The target is a DNA-binding protein from Kocuria: MGDVVKFPAPEASSDLLWRESVGETLREERLDRGERIADVASRAGVAPQYLSEIERGRKDPSSEIFSAVAGALDLTVGEVARRAASNVDRGSLCLAA

The starting design is a 63-residue minibinder: SRERNLRAFFRQFHGEMLRRLMAVAEEAIRKNMSREEIERLMKEYGVNISPFDRQIFIELILQ

Structure prediction before any mutation:
């Protein structure tokens, strides 16, 4: 395996981009399943407003909450992480306005 | 790919923490480390990131 470190040091602060990508991944899965925020939030044990903020990248959930939300959508943390990384790599989180 | 996904994850870090994370990932991949070994290595390198980010980092290495 050619595992040479090829991880460039980004100069930009991209905290919002990564957190937004995680949230968008969760939102996309919820919408793909045809589910409402209230339904997923109930299964995850969080307030609907809190889930809404997670989906919009406005909250950095604890590990327990993140796992519960992912589990409510039948996703593992690894699946969410891989999808979120793909979104970050594409740079596709620009606002349509 | 695992390297591409880790690169995306690393974009949120800078400075010394970024260097430590990259060092952990390089060694863990090279040695095909288990989850427990990665967690131990992170502690050894002084990686102190949120539990949310830690969980993601480990999963991206192990994928």

The site is mostly helical, taking in the target's Trp18 and its neighbors, Phe66 and the stretch from Val77 to Asp89, along with the loop residues Asp60 and Pro61. The binder meets it mainly through helices 1 and 4. All structures and outcomes here are computed predictions, untested by experiment.

Each trial makes substitutions in the reference, the best binder so far, which changes only when a variant beats it.

## Trial 1: Positions 9 and 26

Do F9I and E26A impair binding? Yes, severely, the prediction says. In the reference, Phe9 rests against the target's Trp18 and Glu26 against its Val5. The variant cannot be placed reliably, so a lost aromatic pairing is only one possible cause.

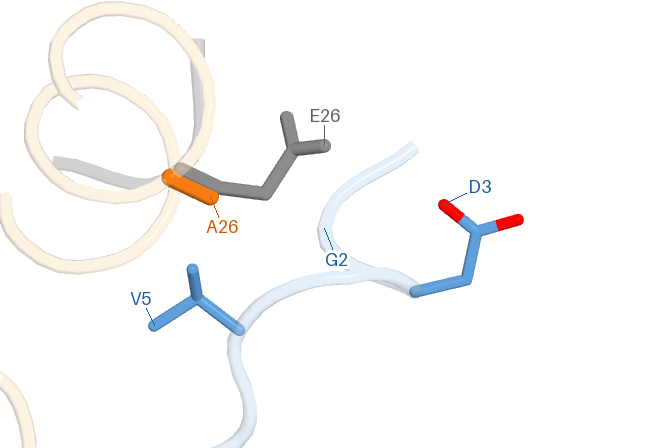
E26A near target Asp3 and Val5, with the old side chain gray, the new one orange and target residues blue. Throughout, dashed lines are the polar contacts of just the one model drawn; the text follows the consensus of the predictions, so the two can differ.

## Trial 2: Positions 12, 22 and 55

Do Q12H, M22E and Q55H make a better, worse or equivalent binder? A worse one, as modelled. The replaced residues contact target Asp15 and Trp18 (Gln12), Phe7 (Met22), and Ser63, Ser67 and Val77 (Gln55). No dependable complex emerges to show which change matters.

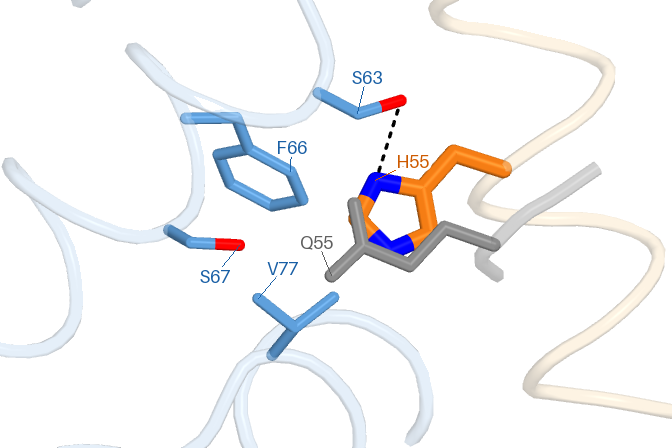
Q55H with target Ser63, Phe66, Ser67 and Val77.

## Trial 3: Positions 3, 51 and 60

How does E3Q with P51K and L60M stack up against the reference? Far behind in predicted binding. The binder's Glu3 lies against target Phe7, Pro51 grazes target Ser63, and Leu60 sits on target Ala81. The variant's placement is too uncertain to explain the drop.

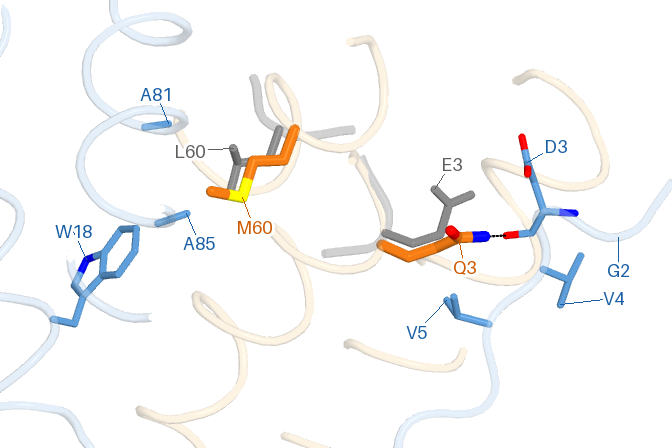
E3Q and L60M with target Val5, Trp18, Ala81 and Ala85.

## Trial 4: Positions 4, 8 and 53

Are R4H, A8D and D53R a good idea? A bad one: computed binding plunges, with no credible pose. R4H removes the arginine that forms a salt bridge with target Asp89, and A8D puts a charge where alanine meets target Ala85 and Val88. Either could hurt, as could replacing Asp53, which only brushes target Trp18.

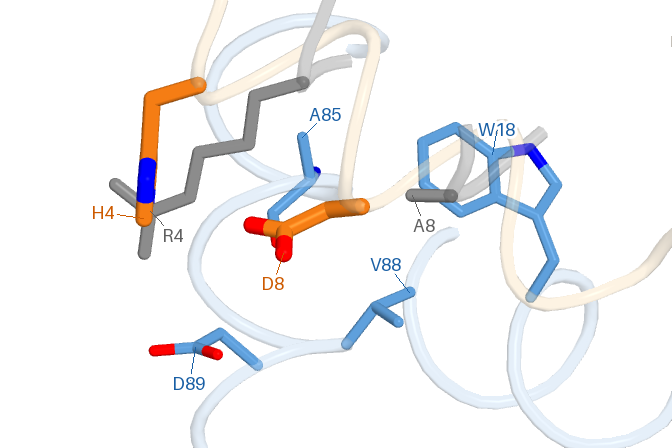
A8D and R4H with target Ala85, Val88 and Asp89.

## Trial 5: Positions 25 and 53

Keep or cut A25S and D53L? Keep: predicted binding improves greatly, and this becomes the reference. Position 25 has no lasting target contact either way, while Leu53 now nestles against target Ser14, Asp15 and Trp18. The pose shifts, adding target Trp18 and Arg19 to Phe52's contacts while helix 1 gives up some of its own.

Trading a carboxylate for a hydrophobic group beside a tryptophan and an aspartate plausibly helps, though neither substitution is tested alone.

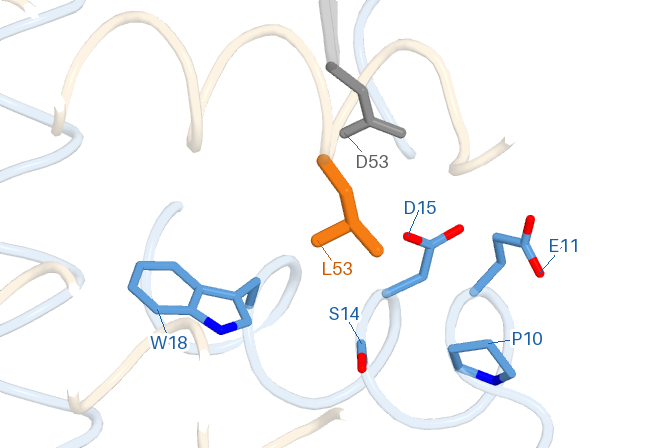
D53L with target Ser14, Asp15 and Trp18.

## Trial 6: Positions 8 and 60

Do A8E and L60Y improve affinity? No, expected affinity falls steeply. Ala8 now only skims the target near Val88 and Asp89, and Leu60 still covers target Ala81. Charge repulsion or crowding could be responsible, but there is no reliable pose to check.

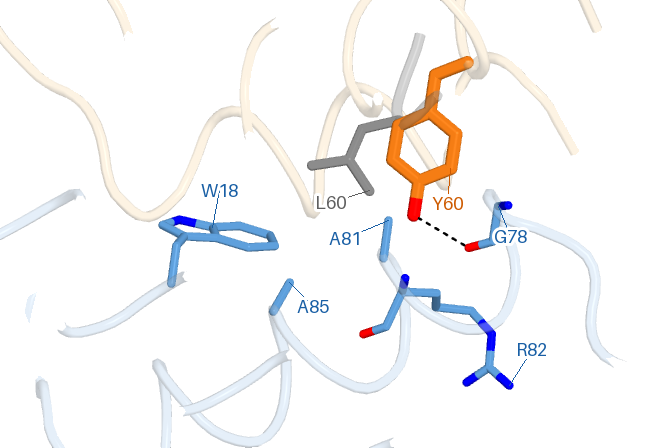
L60Y with target Ala81, Arg82 and Ala85.

## Trial 7: Positions 48 and 52

Do N48S and F52L weaken binding? Yes, in the prediction. Position 48 stays clear of the interface. Phe52 lies among the target's Trp18, Arg19, Val22, Asp60, Pro61 and Phe66. Leucine makes a backbone hydrogen bond to that Asp60 but loses Trp18 and Pro61, suggesting it fills the pocket less well.

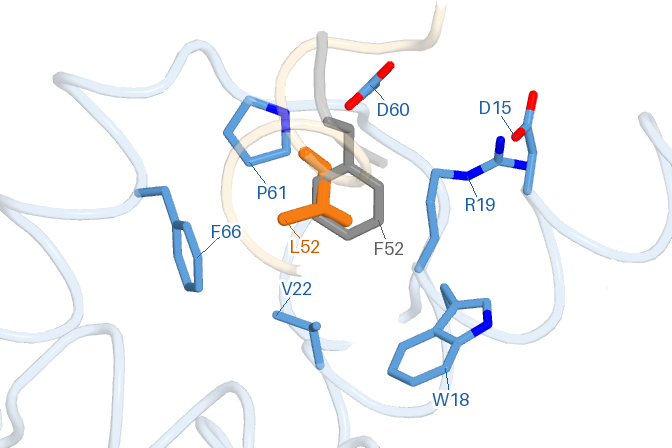
F52L with target Trp18, Arg19, Val22, Pro61 and Phe66.

## Trial 8: Positions 52 and 59

Is F52V with E59N better, worse or equivalent? Much worse, by prediction. Asn59 keeps the contacts with target Val77 and Gly78, but Val52 no longer reaches target Trp18, Arg19 or Asp60. An underfilled pocket is a likely contributor.

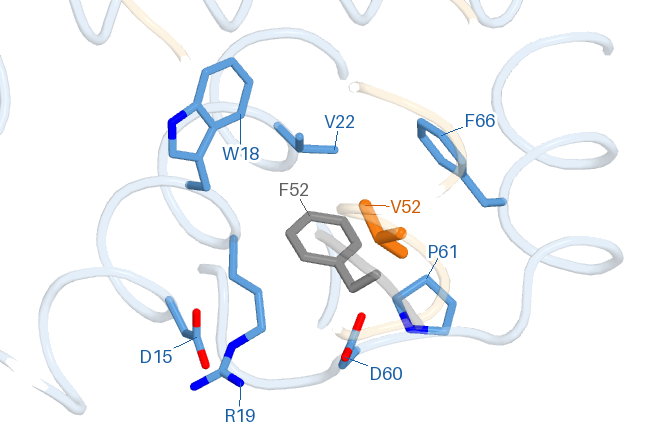
F52V with target Trp18, Val22, Pro61 and Phe66.

## Trial 9: Positions 5 and 52

Where does N5K with F52L stand against the reference? Far behind it, as computed. Lys5 keeps target Ala85 and adds target Arg82, bringing like charges together. Leu52 again misses target Trp18 and Pro61, and the binder's Ile56 loses target Phe66. Both substitutions may contribute.

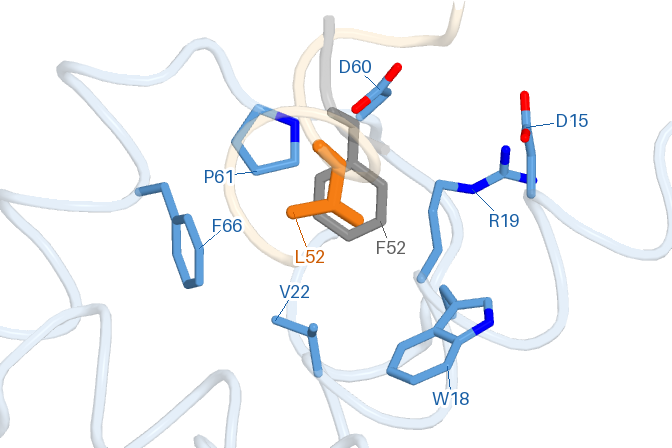
F52L with target Arg19, Val22 and Phe66.

## Trial 10: Positions 9, 53 and 59

Good idea or bad: F9M, L53W and E59Q? Bad, with a sharp fall in predicted binding. Phe9 and Leu53 both contact target Trp18 in the reference, and Glu59 meets target Val77 and Gly78. The model finds no convincing arrangement, leaving the cause open.

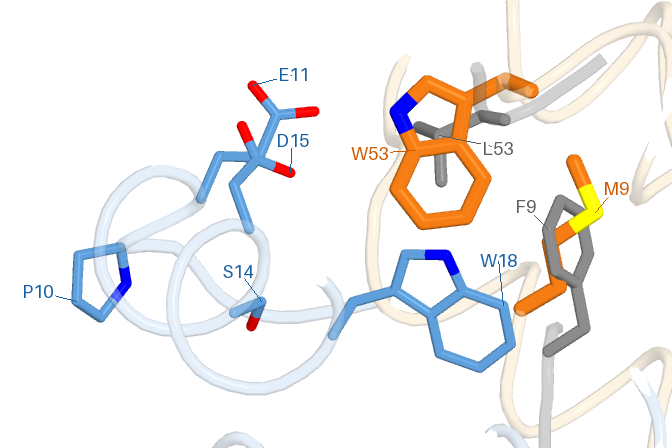
L53W and F9M with target Ser14, Asp15 and Trp18.

## Trial 11: Positions 52 and 53

What is the call on F52M and L53W? Cut, since modelled binding worsens. Trp53 hydrogen bonds to target Asp15 and lies against its Trp18 and Arg19, but leaves its Ser14. Met52 retains only target Pro61 and Phe66. The new contacts apparently fail to repay the lost packing.

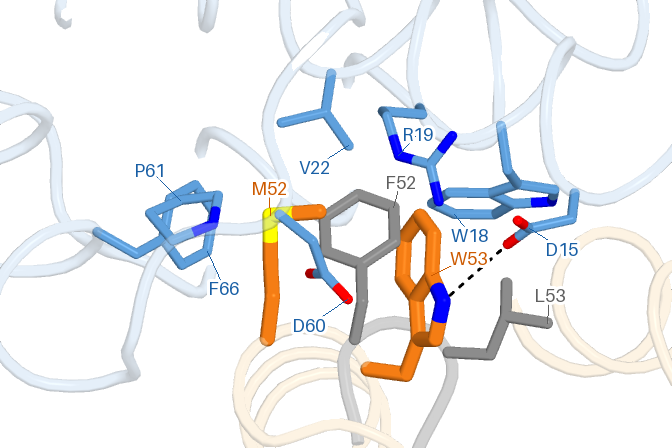
F52M and L53W with target Asp15, Trp18, Pro61 and Phe66.

## Trial 12: Positions 5, 49 and 60

Do N5S, I49S and L60F raise affinity? No, predicted affinity is far lower, and the pose is unresolved. Asn5 and Leu60 sit on target Ala85 and Ala81, where a ring may be too bulky. Ile49 has no regular target contact, but a polar replacement might unsettle the binder itself.

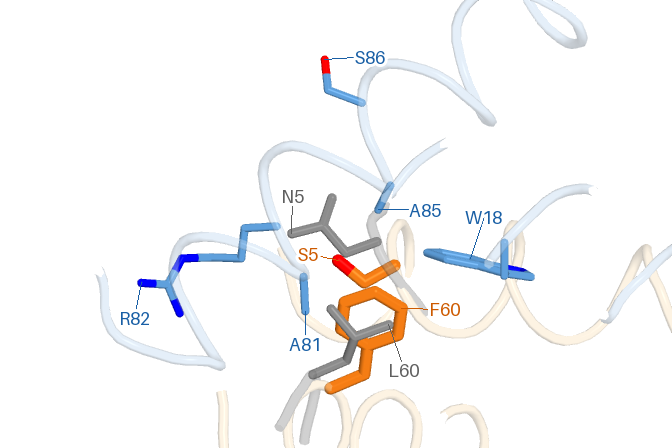
L60F and N5S with target Ala81, Arg82 and Ala85.

## Trial 13: Positions 9, 14 and 52

Do F9Y, H14R and F52D harm binding? Yes, the predicted loss is large. The binder's His14 has no stable target contact, while Phe9 and Phe52 both meet target Trp18. Burying aspartate near target Asp60 should be costly, though no trustworthy structure confirms this.

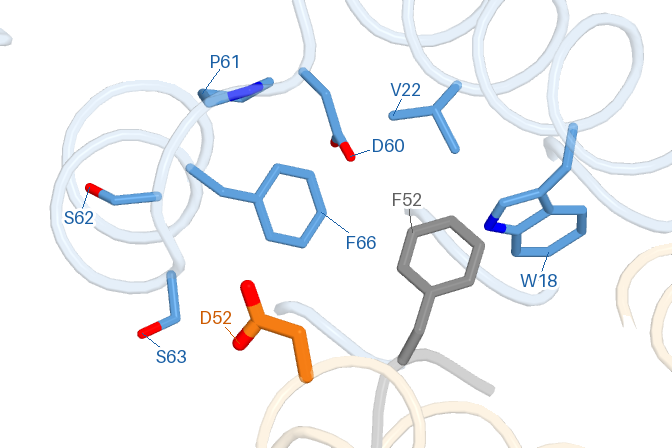
F52D with target Trp18, Asp60, Pro61 and Phe66.

## Trial 14: Positions 9 and 52

Do F9M and F52G leave the binder better, worse or the same? Far worse in the model, which cannot settle on a pose. Two rings that contact target Trp18 disappear, and glycine may also destabilize helix 4.

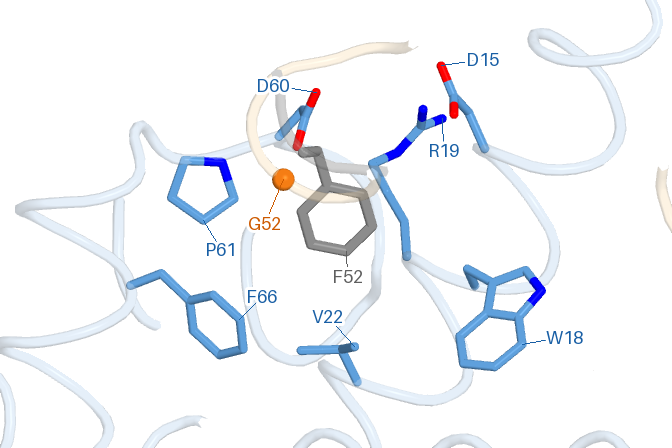
F52G with target Trp18, Val22 and Phe66.

## Trial 15: Positions 52 and 59

How does F52G with E59N compare with the reference? It trails badly in computed binding, with no clear pose. Asn59 preserves the contacts with target Val77 and Gly78 in trial 8, so suspicion falls on glycine emptying Phe52's pocket.

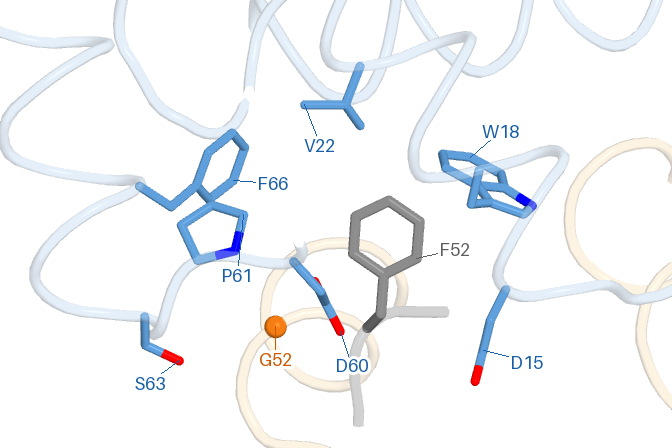
F52G with target Trp18, Asp60, Pro61 and Phe66.

## Trial 16: Positions 10, 12 and 55

Are F10Y, Q12K and Q55N a good idea? Yes, predicted affinity rises substantially, making this the reference. Neither residue at binder position 10 holds a target contact. Lys12 lies along target Ser13, Ser14 and Leu17, giving up glutamine's Trp18 contact and backbone hydrogen bond to Ser14. The shorter Asn55 loses the hydrogen bond to target Ser63 and only grazes the surface.

Meanwhile, the binder's Ala8 settles onto target Ala85 and Val88, and its Arg11 regains a hydrogen bond to the Val88 backbone. Better seating of helix 1 may explain the gain, but no single substitution can be credited.

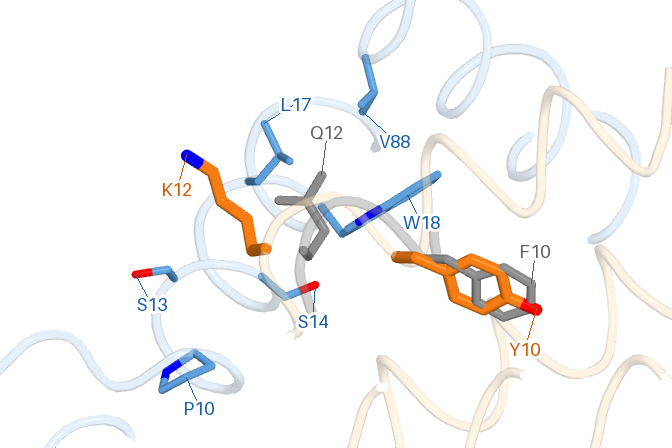
Q12K and F10Y with target Ser13, Ser14, Leu17 and Trp18.

## Trial 17: Positions 11 and 53

Should R11Q and L53I stay or go? Go: expected binding worsens greatly. Gln11 lacks arginine's hydrogen bond to target Val88. Ile53 keeps target Asp15 and Trp18 but loses Ser14, and the binder's Phe52 slips off Trp18. Reach at position 11 and shape at 53 may both matter.

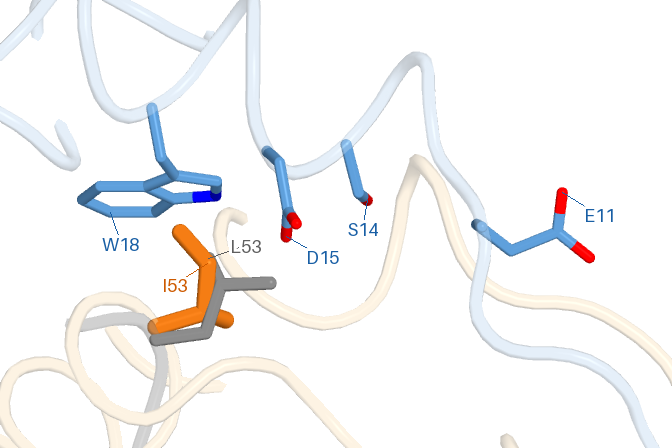
L53I with target Ser14, Asp15 and Trp18.

## Trial 18: Positions 8 and 49

Do A8T and I49V improve affinity? No, modelled affinity drops. Thr8 trades target Ala85 for Trp18, keeps Val88 and hydrogen bonds to Asp89. Position 49 only brushes target Glu11 either way. With further contacts gained elsewhere, the interface offers no clear explanation.

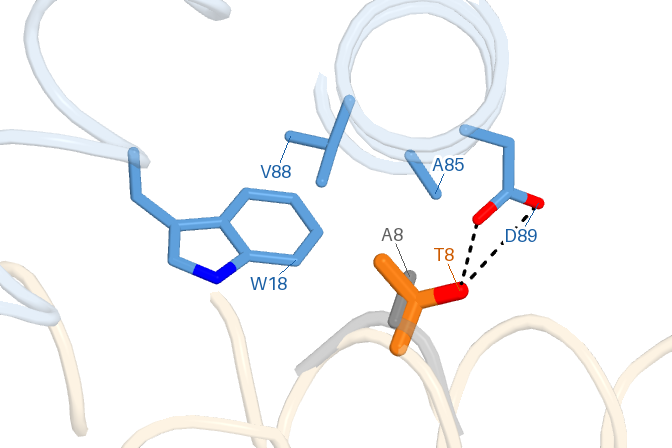
A8T with target Trp18, Ala85, Val88 and Asp89.

## What this target wants

The best design comes from trial 16 and carries F10Y, Q12K, A25S, D53L and Q55N. It has a confidently modelled interface and is predicted to bind far better than the start.

Its sequence is: SRERNLRAFYRKFHGEMLRRLMAVSEEAIRKNMSREEIERLMKEYGVNISPFLRNIFIELILQ

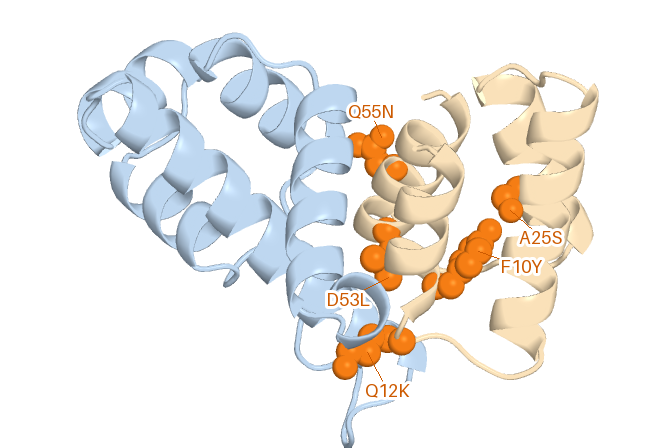
The whole final complex, with the target pale blue, the binder pale orange and side chains that differ from the start as orange spheres.

The predictions favor a hydrophobic cluster around the target's Trp18, built from the binder's Phe9, Phe52, Leu53 and Ile56. Position 52 appears to need a large aromatic ring, since every variant with leucine, valine, methionine, aspartate or glycine there falls behind. At 53, leucine looks the best fit, ahead of the charged residues, isoleucine and tryptophan.

Around that cluster, they favor a small Ala8 against target Ala85 and Val88, Arg4 pairing with target Asp89, and Arg11 reaching the target's Val88 backbone. The binder's Lys12 follows target Ser13, Ser14 and Leu17, its Glu59 meets target Val77 and Gly78, and its Leu60 covers target Ala81.

They disfavor replacing Phe9, acidic residues at binder position 8, aromatic rings at 60, and trading close packing for an extra hydrogen bond. Because every trial combines substitutions, each of these preferences is an inference.